# Nanobody mutations at the TFB5 interface

The target is general transcription and DNA repair factor IIH subunit TFB5 from Dothideomycetidae.

Target sequence: MPRAVAGVLVECDPSIKAILIKIDTEHNHDFIVEDIDDEHVLVKNMKQDELKRLLKEALKDTVKEPEEGSESD

Starting nanobody, numbered sequentially along the chain: EVQLVESGGGVVQPGGSLRLSCAASGFTSLPDYMYWYRQAAGIERELIASISLGGSTEYVDSVKGRFTISRDNSENTMYLQMNSLRAEDTGLYYCASKIIDLSGGRGIIWRYWGQGTLVTVSS

This is the structural model for those sequences.
């Protein structure tokens, strides 16, 4: 079970977790050890730097969508 | 590989002192917060002290005045000076850290745990 597995606990909003799950799926489940709940995942220690990098790239694309400005550029 | 490694545990008599160390390695940035937890047999893990990157400290009442948390950011190491030790302080002492990742302006928290170092206070 998860207590004995070496890993890094990531706490984030469910929308961010969905992105982490997508990245993990795209990389043959190479990053996530355990999906704990809606706001927590356990990630392989040896892979956490690579996952951080991929997540940062994905977040740049997601964050730039305007929500309040219905006047699109 | 990111690691937190505790050291300095041992056997000490009541009233004695110990200094625990937690060496953090493999981190690409300094943790925003570092923590000491302890766990006695059959009891839930208890947070006992915290220190921020800026040096702000907090303690639970049971250790105030006896324990001092500190950190050396140049060595990425945290310490716990434990004085006036009591039998009730016996337990496994864990180092933990928290990194807040602000990519894209959002908070994503990465939490790390060490394996613990044993402190036994007995006569």
């Amino acid at each position: 079970m998860p207590r004995a597995v070496a890993g890094v606990l990531v706490e984030c909003d469910p929308s961010i977790k969905a992105i982490l799950i997508k990245i993990d799926t795209e990389h043959n489940h190479d990053f996530i050890v355990e999906d704990i709940d809606d706001e927590h995942v356990l990630v392989k220690n040896m892979k956490q730097d690579e996952l951080k990098r991929l997540l940062k790239e994905a977040l740049k694309d997601t964050v730039k969508e305007p929500e309040e400005g219905s006047e699109s550029d | 590989e990111v690691q937190l490694v505790e050291s300095g545990g041992g056997v000490v008599q009541p009233g004695g002192s110990l200094r625990l160390s937690c060496a953090a390695s493999g981190f690409t940035s300094l943790p925003d917060y570092m923590y000491w937890y302890r766990q006695a047999a059959g009891i839930e893990r208890e947070l006992i002290a915290s220190i921020s990157l800026g040096g702000s400290t907090e303690y639970v009442d049971s250790v105030k005045g006896r324990f001092t948390i500190s950190r050396d950011n140049s060595e990425n190491t945290m310490y716990l000076q434990m004085n006036s030790l009591r039998a009730e302080d016996t337990g496994l002492y864990y180092c933990a850290s928290k990194i807040i990742d602000l990519s894209g302006g959002r908070g994503i928290i990465w939490r790390y745990w060490g394996q613990g170092t044993l402190v036994t206070v007995s006569s």

All structures and binding outcomes here are computed predictions, not laboratory measurements.

## CDR3 against target Val8 and Lys52

Round 1 makes p.Trp110Phe in the binder's CDR3 loop, where the tryptophan rests against target Val8, Val10 and Lys52. The variant is predicted to be a much weaker binder than the starting design, which remains the running best. No reliable bound arrangement emerges; a single ring may cover too little of this patch.

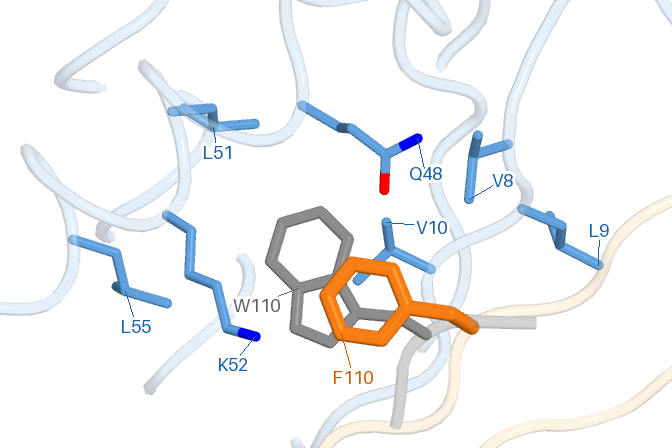
Close-up of p.Trp110Phe, with the old side chain gray, the new one orange and target residues, including Val8, Val10 and Lys52, blue. Only one of the repeated predictions is pictured each time, with dashes for its possible hydrogen bonds; the description keeps to bonds found in a majority of the models.

Round 2, p.Tyr112Trp, replaces a tyrosine that touches target Val8 and hydrogen-bonds to target Gln48 and Lys52. The binder is predicted to hold the target far less firmly. Its placement becomes uncertain, perhaps because tryptophan is bulkier and lacks the hydroxyl.

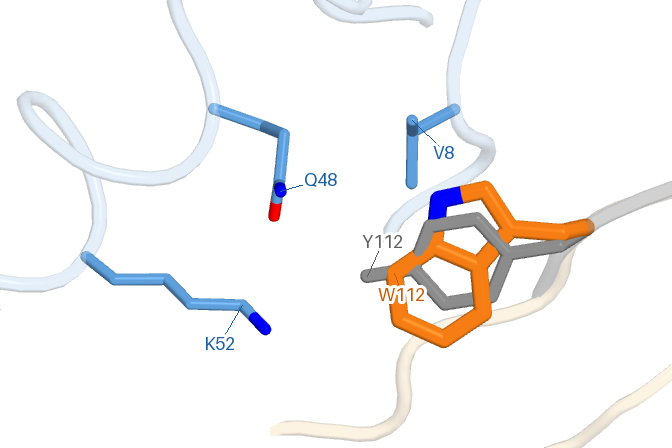
The p.Tyr112Trp variant laid onto the earlier pose, beside target Val8, Gln48 and Lys52.

Round 3 tries p.Trp110Tyr at the contact with target Val8, Val10 and Lys52. In the model, this renders the binder far less potent at binding. No trustworthy complex results, and a hydroxyl may be a poor substitute for ring surface beside the valines.

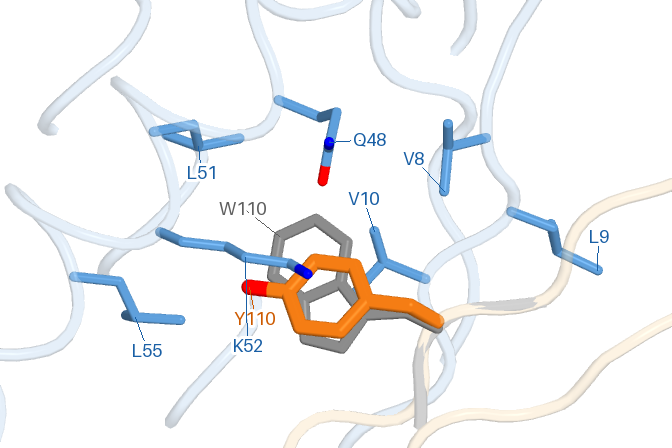
The p.Trp110Tyr variant laid onto the earlier pose, beside target Val8, Val10 and Lys52.

Round 4, p.Tyr112Ile, changes the residue meeting target Val8, Gln48 and Lys52. Predicted affinity falls sharply. The binder cannot be placed with confidence, plausibly because isoleucine offers neither a ring nor side-chain hydrogen bonds.

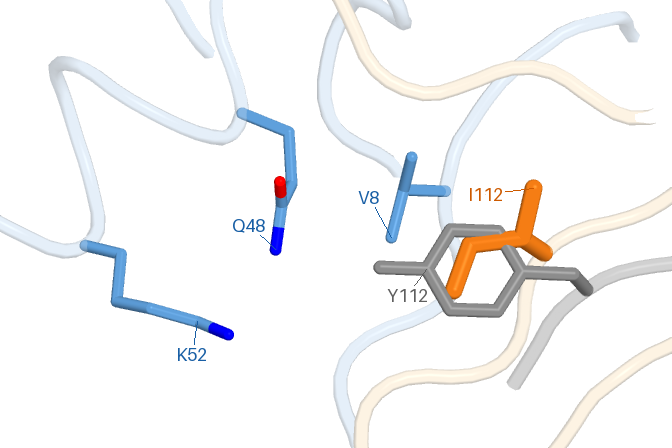
Mutation p.Tyr112Ile with target Val8, Gln48 and Lys52.

## CDR3 along the target helix from Gln48 to Leu59

Round 5 introduces p.Ser103Trp, where serine only grazes target Lys56 and Leu59. The predicted outcome is a gain of affinity, and this becomes the running best. Binder Trp103 lies against both residues, probably covering the leucine and the lysine's hydrocarbon stem as serine could not. Binder Arg106 also gains a hydrogen bond to target Ser15.

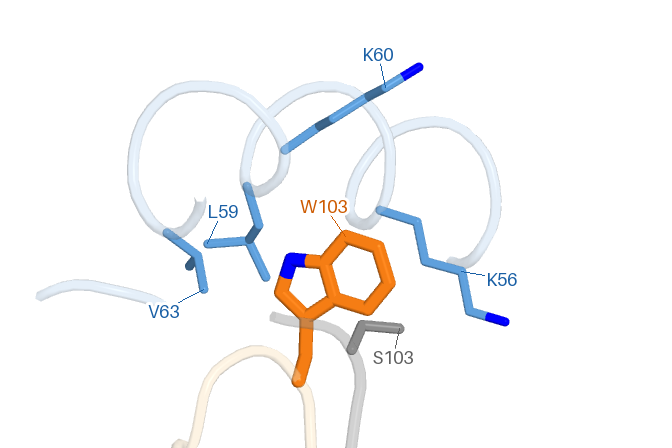
Mutation p.Ser103Trp with target Lys56, Leu59, Lys60 and Val63.

Round 6, p.Trp103Gln + p.Trp110Thr, replaces one tryptophan on target Lys56 and Leu59 and another on target Val8, Val10 and Lys52. The variant is a much weaker predicted binder than the running best. It docks differently, and neither new residue keeps a stable target contact. Lost aromatic surface is the likely cause, though the two effects cannot be separated.

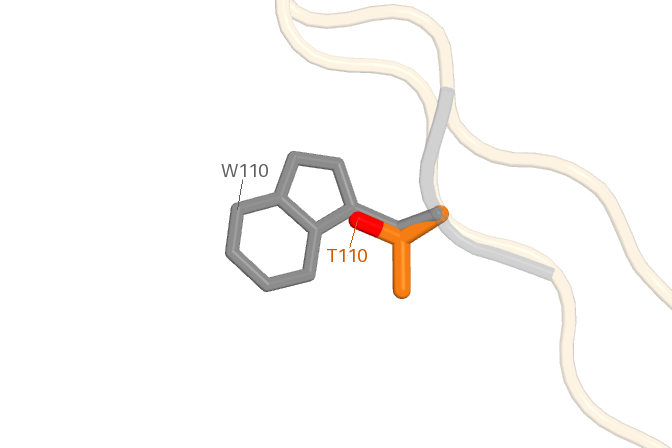
Mutation p.Trp110Thr, with the old binder laid onto the new pose and no target residue near enough to draw.

Round 7, p.Tyr112Phe, removes the hydroxyl from the tyrosine that touches target Val8 and bonds to target Gln48 and Lys52. The modelled binder holds the target far less firmly. The ring still meets target Val8 and Gln48, but the hydrogen bonds are gone, suggesting that packing alone is insufficient here.

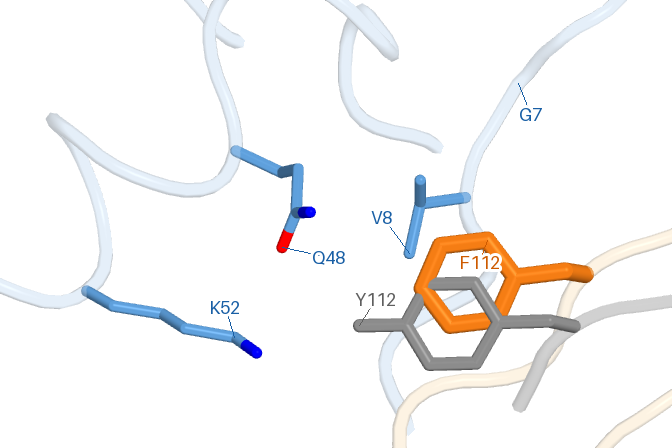
Mutation p.Tyr112Phe with target Val8, Gln48 and Lys52.

## CDR3 across the target strand and nearby residues

Round 8 is p.Gly104Glu + p.Ile108Leu. The glycine brushes target Val63, while the isoleucine sits against target Cys12 and Ile16. The pair is predicted to render the binder less potent at binding. Binder Glu104 finds no lasting partner, binder Leu108 meets target Val10 and Cys12, and binder Trp110 picks up target Gln48. Either the unpaired charge or the lost contact with target Ile16 could be responsible.

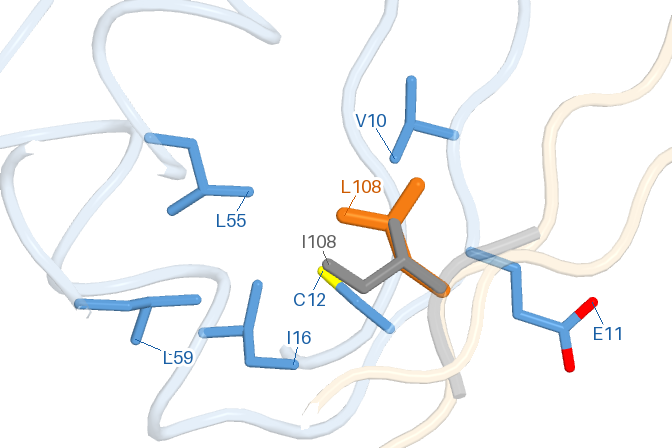
Mutation p.Ile108Leu with target Val10, Cys12 and Ile16.

Round 9, p.Trp110Gln, substitutes an amide for the ring on target Val8, Val10 and Lys52. Computed affinity falls steeply. There is no dependable docking, consistent with a flexible polar group suiting this largely nonpolar patch poorly.

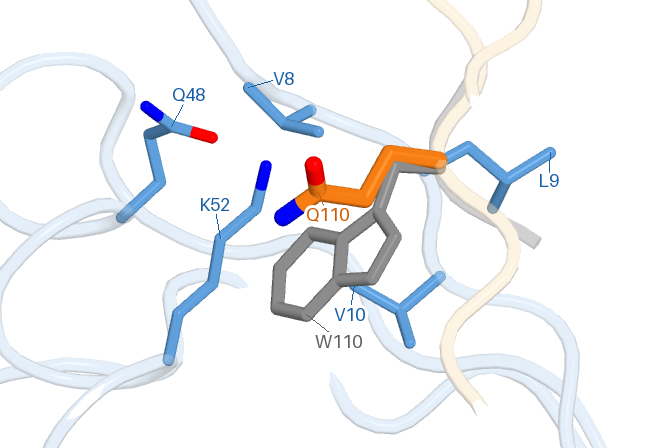
The p.Trp110Gln variant laid onto the earlier pose, beside target Val8, Val10 and Lys52.

Round 10 tests p.Trp110Lys at that same contact. The predicted outcome is a large loss of affinity. The bound arrangement is again unresolved; besides lacking the ring, lysine might be repelled by target Lys52.

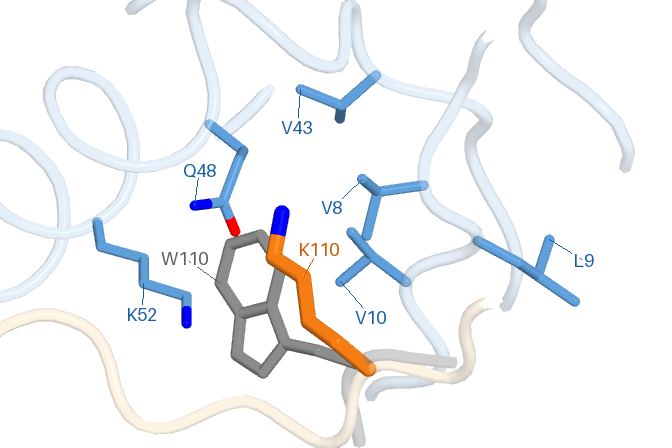
The p.Trp110Lys variant laid onto the earlier pose, beside target Val8, Val10 and Lys52.

Round 11 makes p.Arg106Asn, where arginine currently hydrogen-bonds to target Ser15 and leans on target Ile16. The variant is predicted to be about as effective a binder as the running best and is not kept. Asparagine retains only the contact with target Ile16, so the hydrogen bond seems to add little in this design.

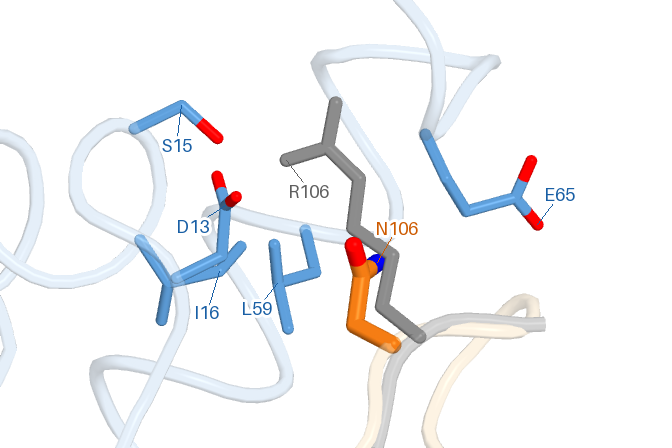
Mutation p.Arg106Asn with target Asp13, Ser15 and Ile16.

Round 12 is p.Gly104Val + p.Arg111Gln. The glycine scarcely reaches target Val63; the arginine lies on target Leu9, shares a backbone hydrogen bond with it and forms a salt bridge with target Glu11. The binder is expected to hold the target about as firmly, and the running best stands. Valine now packs against target Val63, while glutamine keeps the contacts with target Leu9 but loses the salt bridge. The effects may cancel, or both may be small.

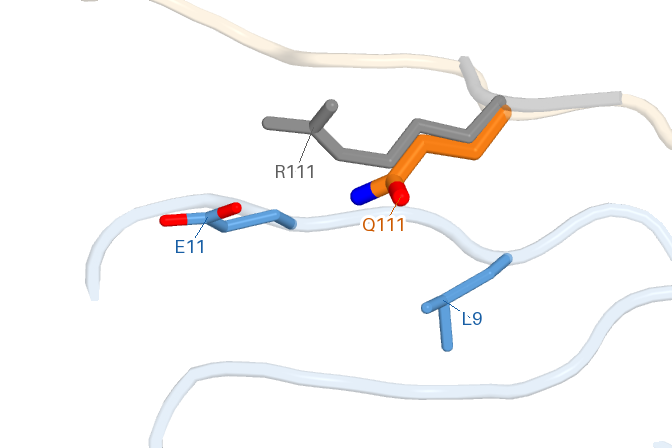
Mutation p.Arg111Gln with target Leu9 and Glu11.

Round 13, p.Gly104Val + p.Arg111Trp, changes the same glycine near target Val63 and arginine on target Leu9 and Glu11. The pair is predicted to render the binder more potent at binding, and both mutations enter the running best. Valine again meets target Val63. Tryptophan keeps the backbone bond and packing with target Leu9 and hydrogen-bonds to target Glu11, while binder Tyr112 gains packing against target Gln48.

Only position 111 differs from round 12, so tryptophan is favored over glutamine there, perhaps because it combines a broad ring with a hydrogen-bond donor. The valine's own contribution is not isolated.

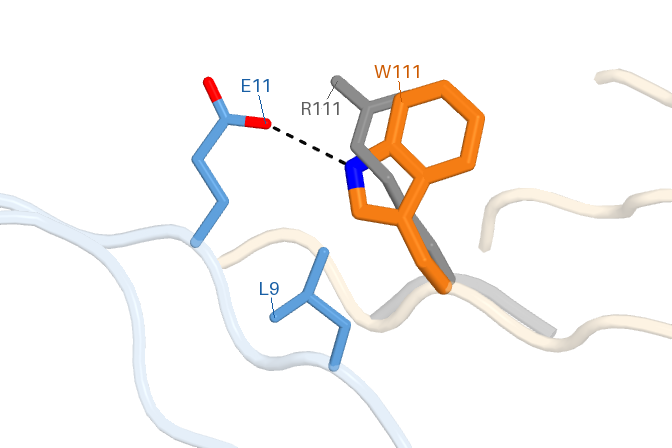
Mutation p.Arg111Trp with target Leu9 and Glu11.

## The nonpolar surface between the target's strand and helices

Round 14 is p.Trp103Ser + p.Trp110Phe. The first tryptophan now covers target Leu55, Lys56 and Leu59, and the second target Val8, Val10 and Lys52. Predicted affinity falls. The binder shifts, serine hydrogen-bonds to target Lys56, phenylalanine keeps its predecessor's partners, and binder Arg106 leaves target Ile16. The smaller side chains probably bury less surface, but neither can be blamed alone.

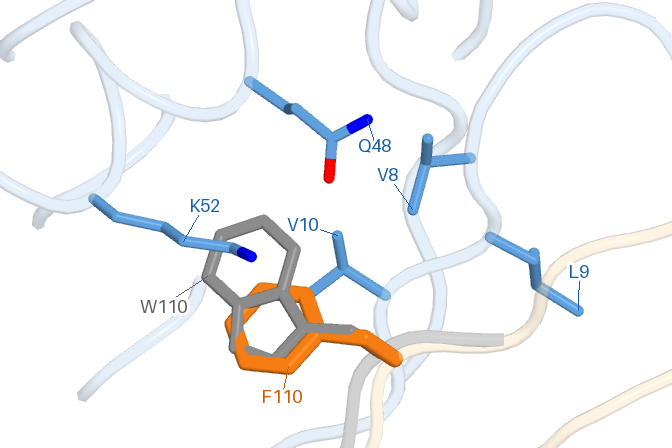
Mutation p.Trp110Phe with target Val8, Val10 and Lys52.

Round 15, p.Ile108Val, shortens a side chain touching target Cys12, Ile16 and Leu55. The predicted outcome is a gain of affinity, and the mutation joins the running best. Valine touches the same residues, so the contacts do not explain the gain.

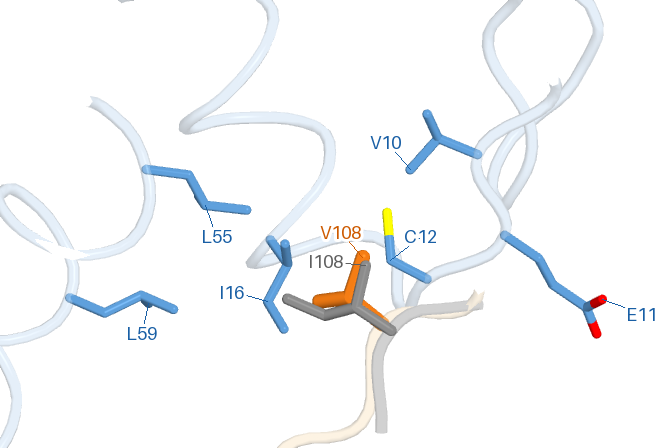
Mutation p.Ile108Val with target Cys12, Ile16 and Leu55.

Round 16 applies p.Trp110Phe alone, with the tryptophan now reaching target Leu51 as well as Val8, Val10 and Lys52. The variant is predicted to be a much weaker binder than the running best. Phenylalanine misses target Leu51 while keeping the others, which suggests it is too small to fill the site.

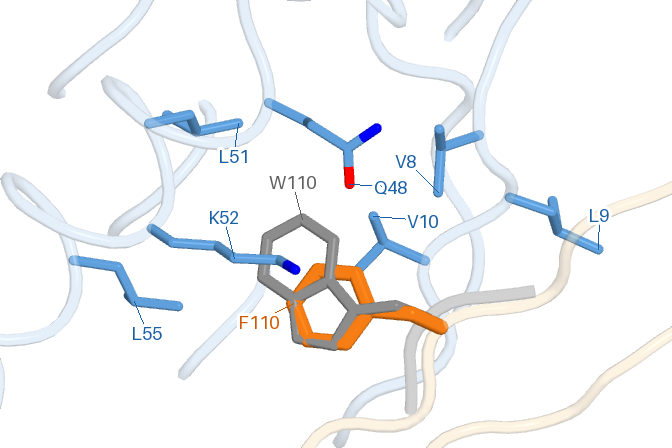
Mutation p.Trp110Phe with target Val8, Val10, Leu51 and Lys52.

Round 17 tries p.Trp110Tyr against those same target residues. The binder is predicted to hold the target much less firmly. As in round 3, its position is uncertain, and the smaller, hydroxyl-tipped ring probably fits poorly.

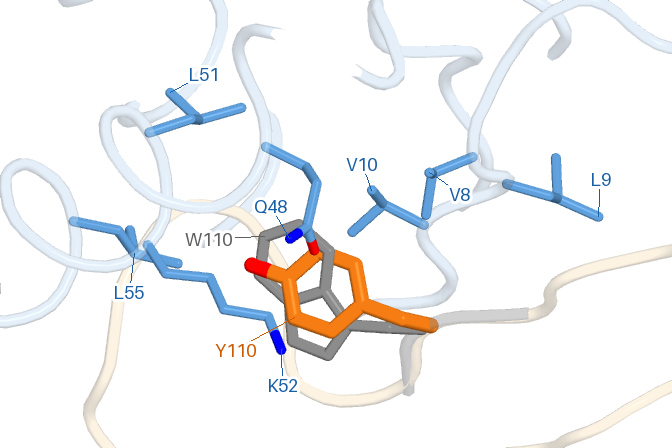
The p.Trp110Tyr variant laid onto the earlier pose, beside target Val8, Val10, Leu51 and Lys52.

Round 18, p.Trp110Tyr + p.Trp111Arg, changes both the tryptophan on target Val8, Val10, Leu51 and Lys52 and its neighbor on target Leu9 and Glu11. Modelled affinity falls sharply. No reliable contacts can be read. The tyrosine alone causes a large predicted loss in round 17, and restoring the arginine does not rescue it.

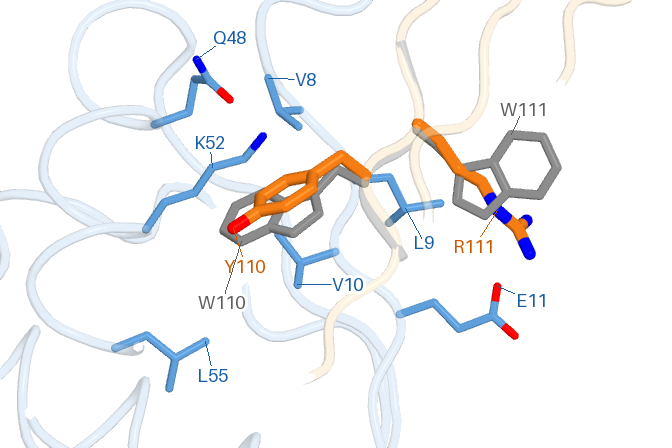
The p.Trp110Tyr + p.Trp111Arg variant laid onto the earlier pose, beside target Val8, Leu9, Val10, Glu11 and Lys52.

## The patch around target Asp13 and Ser15

Round 19 repeats p.Arg106Asn, with the arginine now forming a salt bridge to target Asp13, hydrogen-bonding to target Ser15 and resting on target Ile16. Predicted affinity falls, and the running best is unchanged. Asparagine touches and hydrogen-bonds to target Asp13 only; binder Val104 gains target Leu59, and binder Val108 loses target Ile16. The arginine has no salt bridge to give up in round 11, which may explain why the same mutation costs more here.

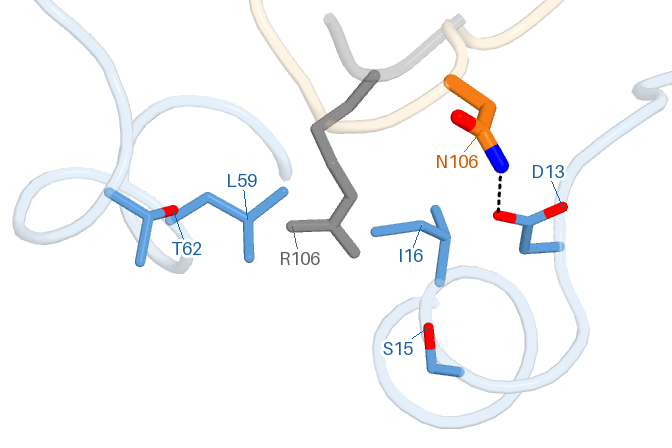
Mutation p.Arg106Asn with target Asp13, Ser15 and Ile16.

## The whole interface

The best design overall comes from round 15 and carries p.Ser103Trp + p.Gly104Val + p.Ile108Val + p.Arg111Trp. It is predicted to bind far better than the start, with moderate confidence in the modelled interface.

Final sequence: EVQLVESGGGVVQPGGSLRLSCAASGFTSLPDYMYWYRQAAGIERELIASISLGGSTEYVDSVKGRFTISRDNSENTMYLQMNSLRAEDTGLYYCASKIIDLWVGRGVIWWYWGQGTLVTVSS

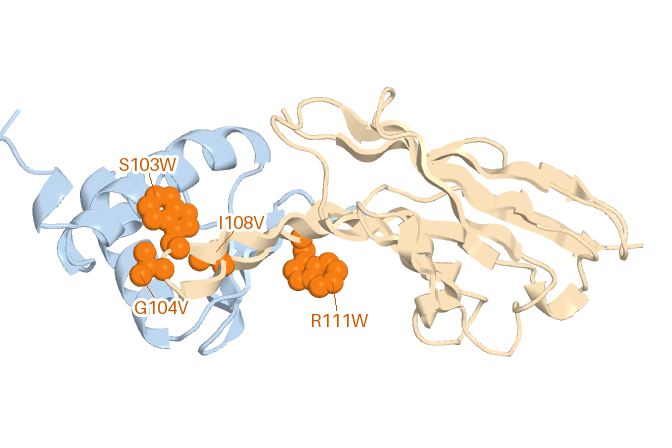
The final complex, with the target pale blue, the binder pale orange and side chains that differ from the start as orange spheres.

The predictions favor an interface carried by CDR3, with binder Ile109 and Trp111 pairing backbone to backbone with target Glu11 and Leu9. Binder framework residues Glu1 and Val2 also meet target Met46 and Asn45, respectively, although they, like binder Ile109, are never varied.

The clearest side-chain preferences are for tryptophan at binder position 110, covering target Val8, Val10, Leu51 and Lys52, and tyrosine at 112, hydrogen-bonding to target Gln48 and Lys52. Around them, the predictions favor tryptophan at 103 against target Lys56 and Leu59, and a compact valine at 108 among target Cys12, Ile16 and Leu55. They also favor tryptophan at 111, tested together with valine at 104, and arginine at 106 where it can pair with target Asp13.

The changes they argue against most are a smaller side chain at binder position 110, even an aromatic one, and loss of the tyrosine hydroxyl at 112. Glutamate at 104 combined with leucine at 108 is also disfavored.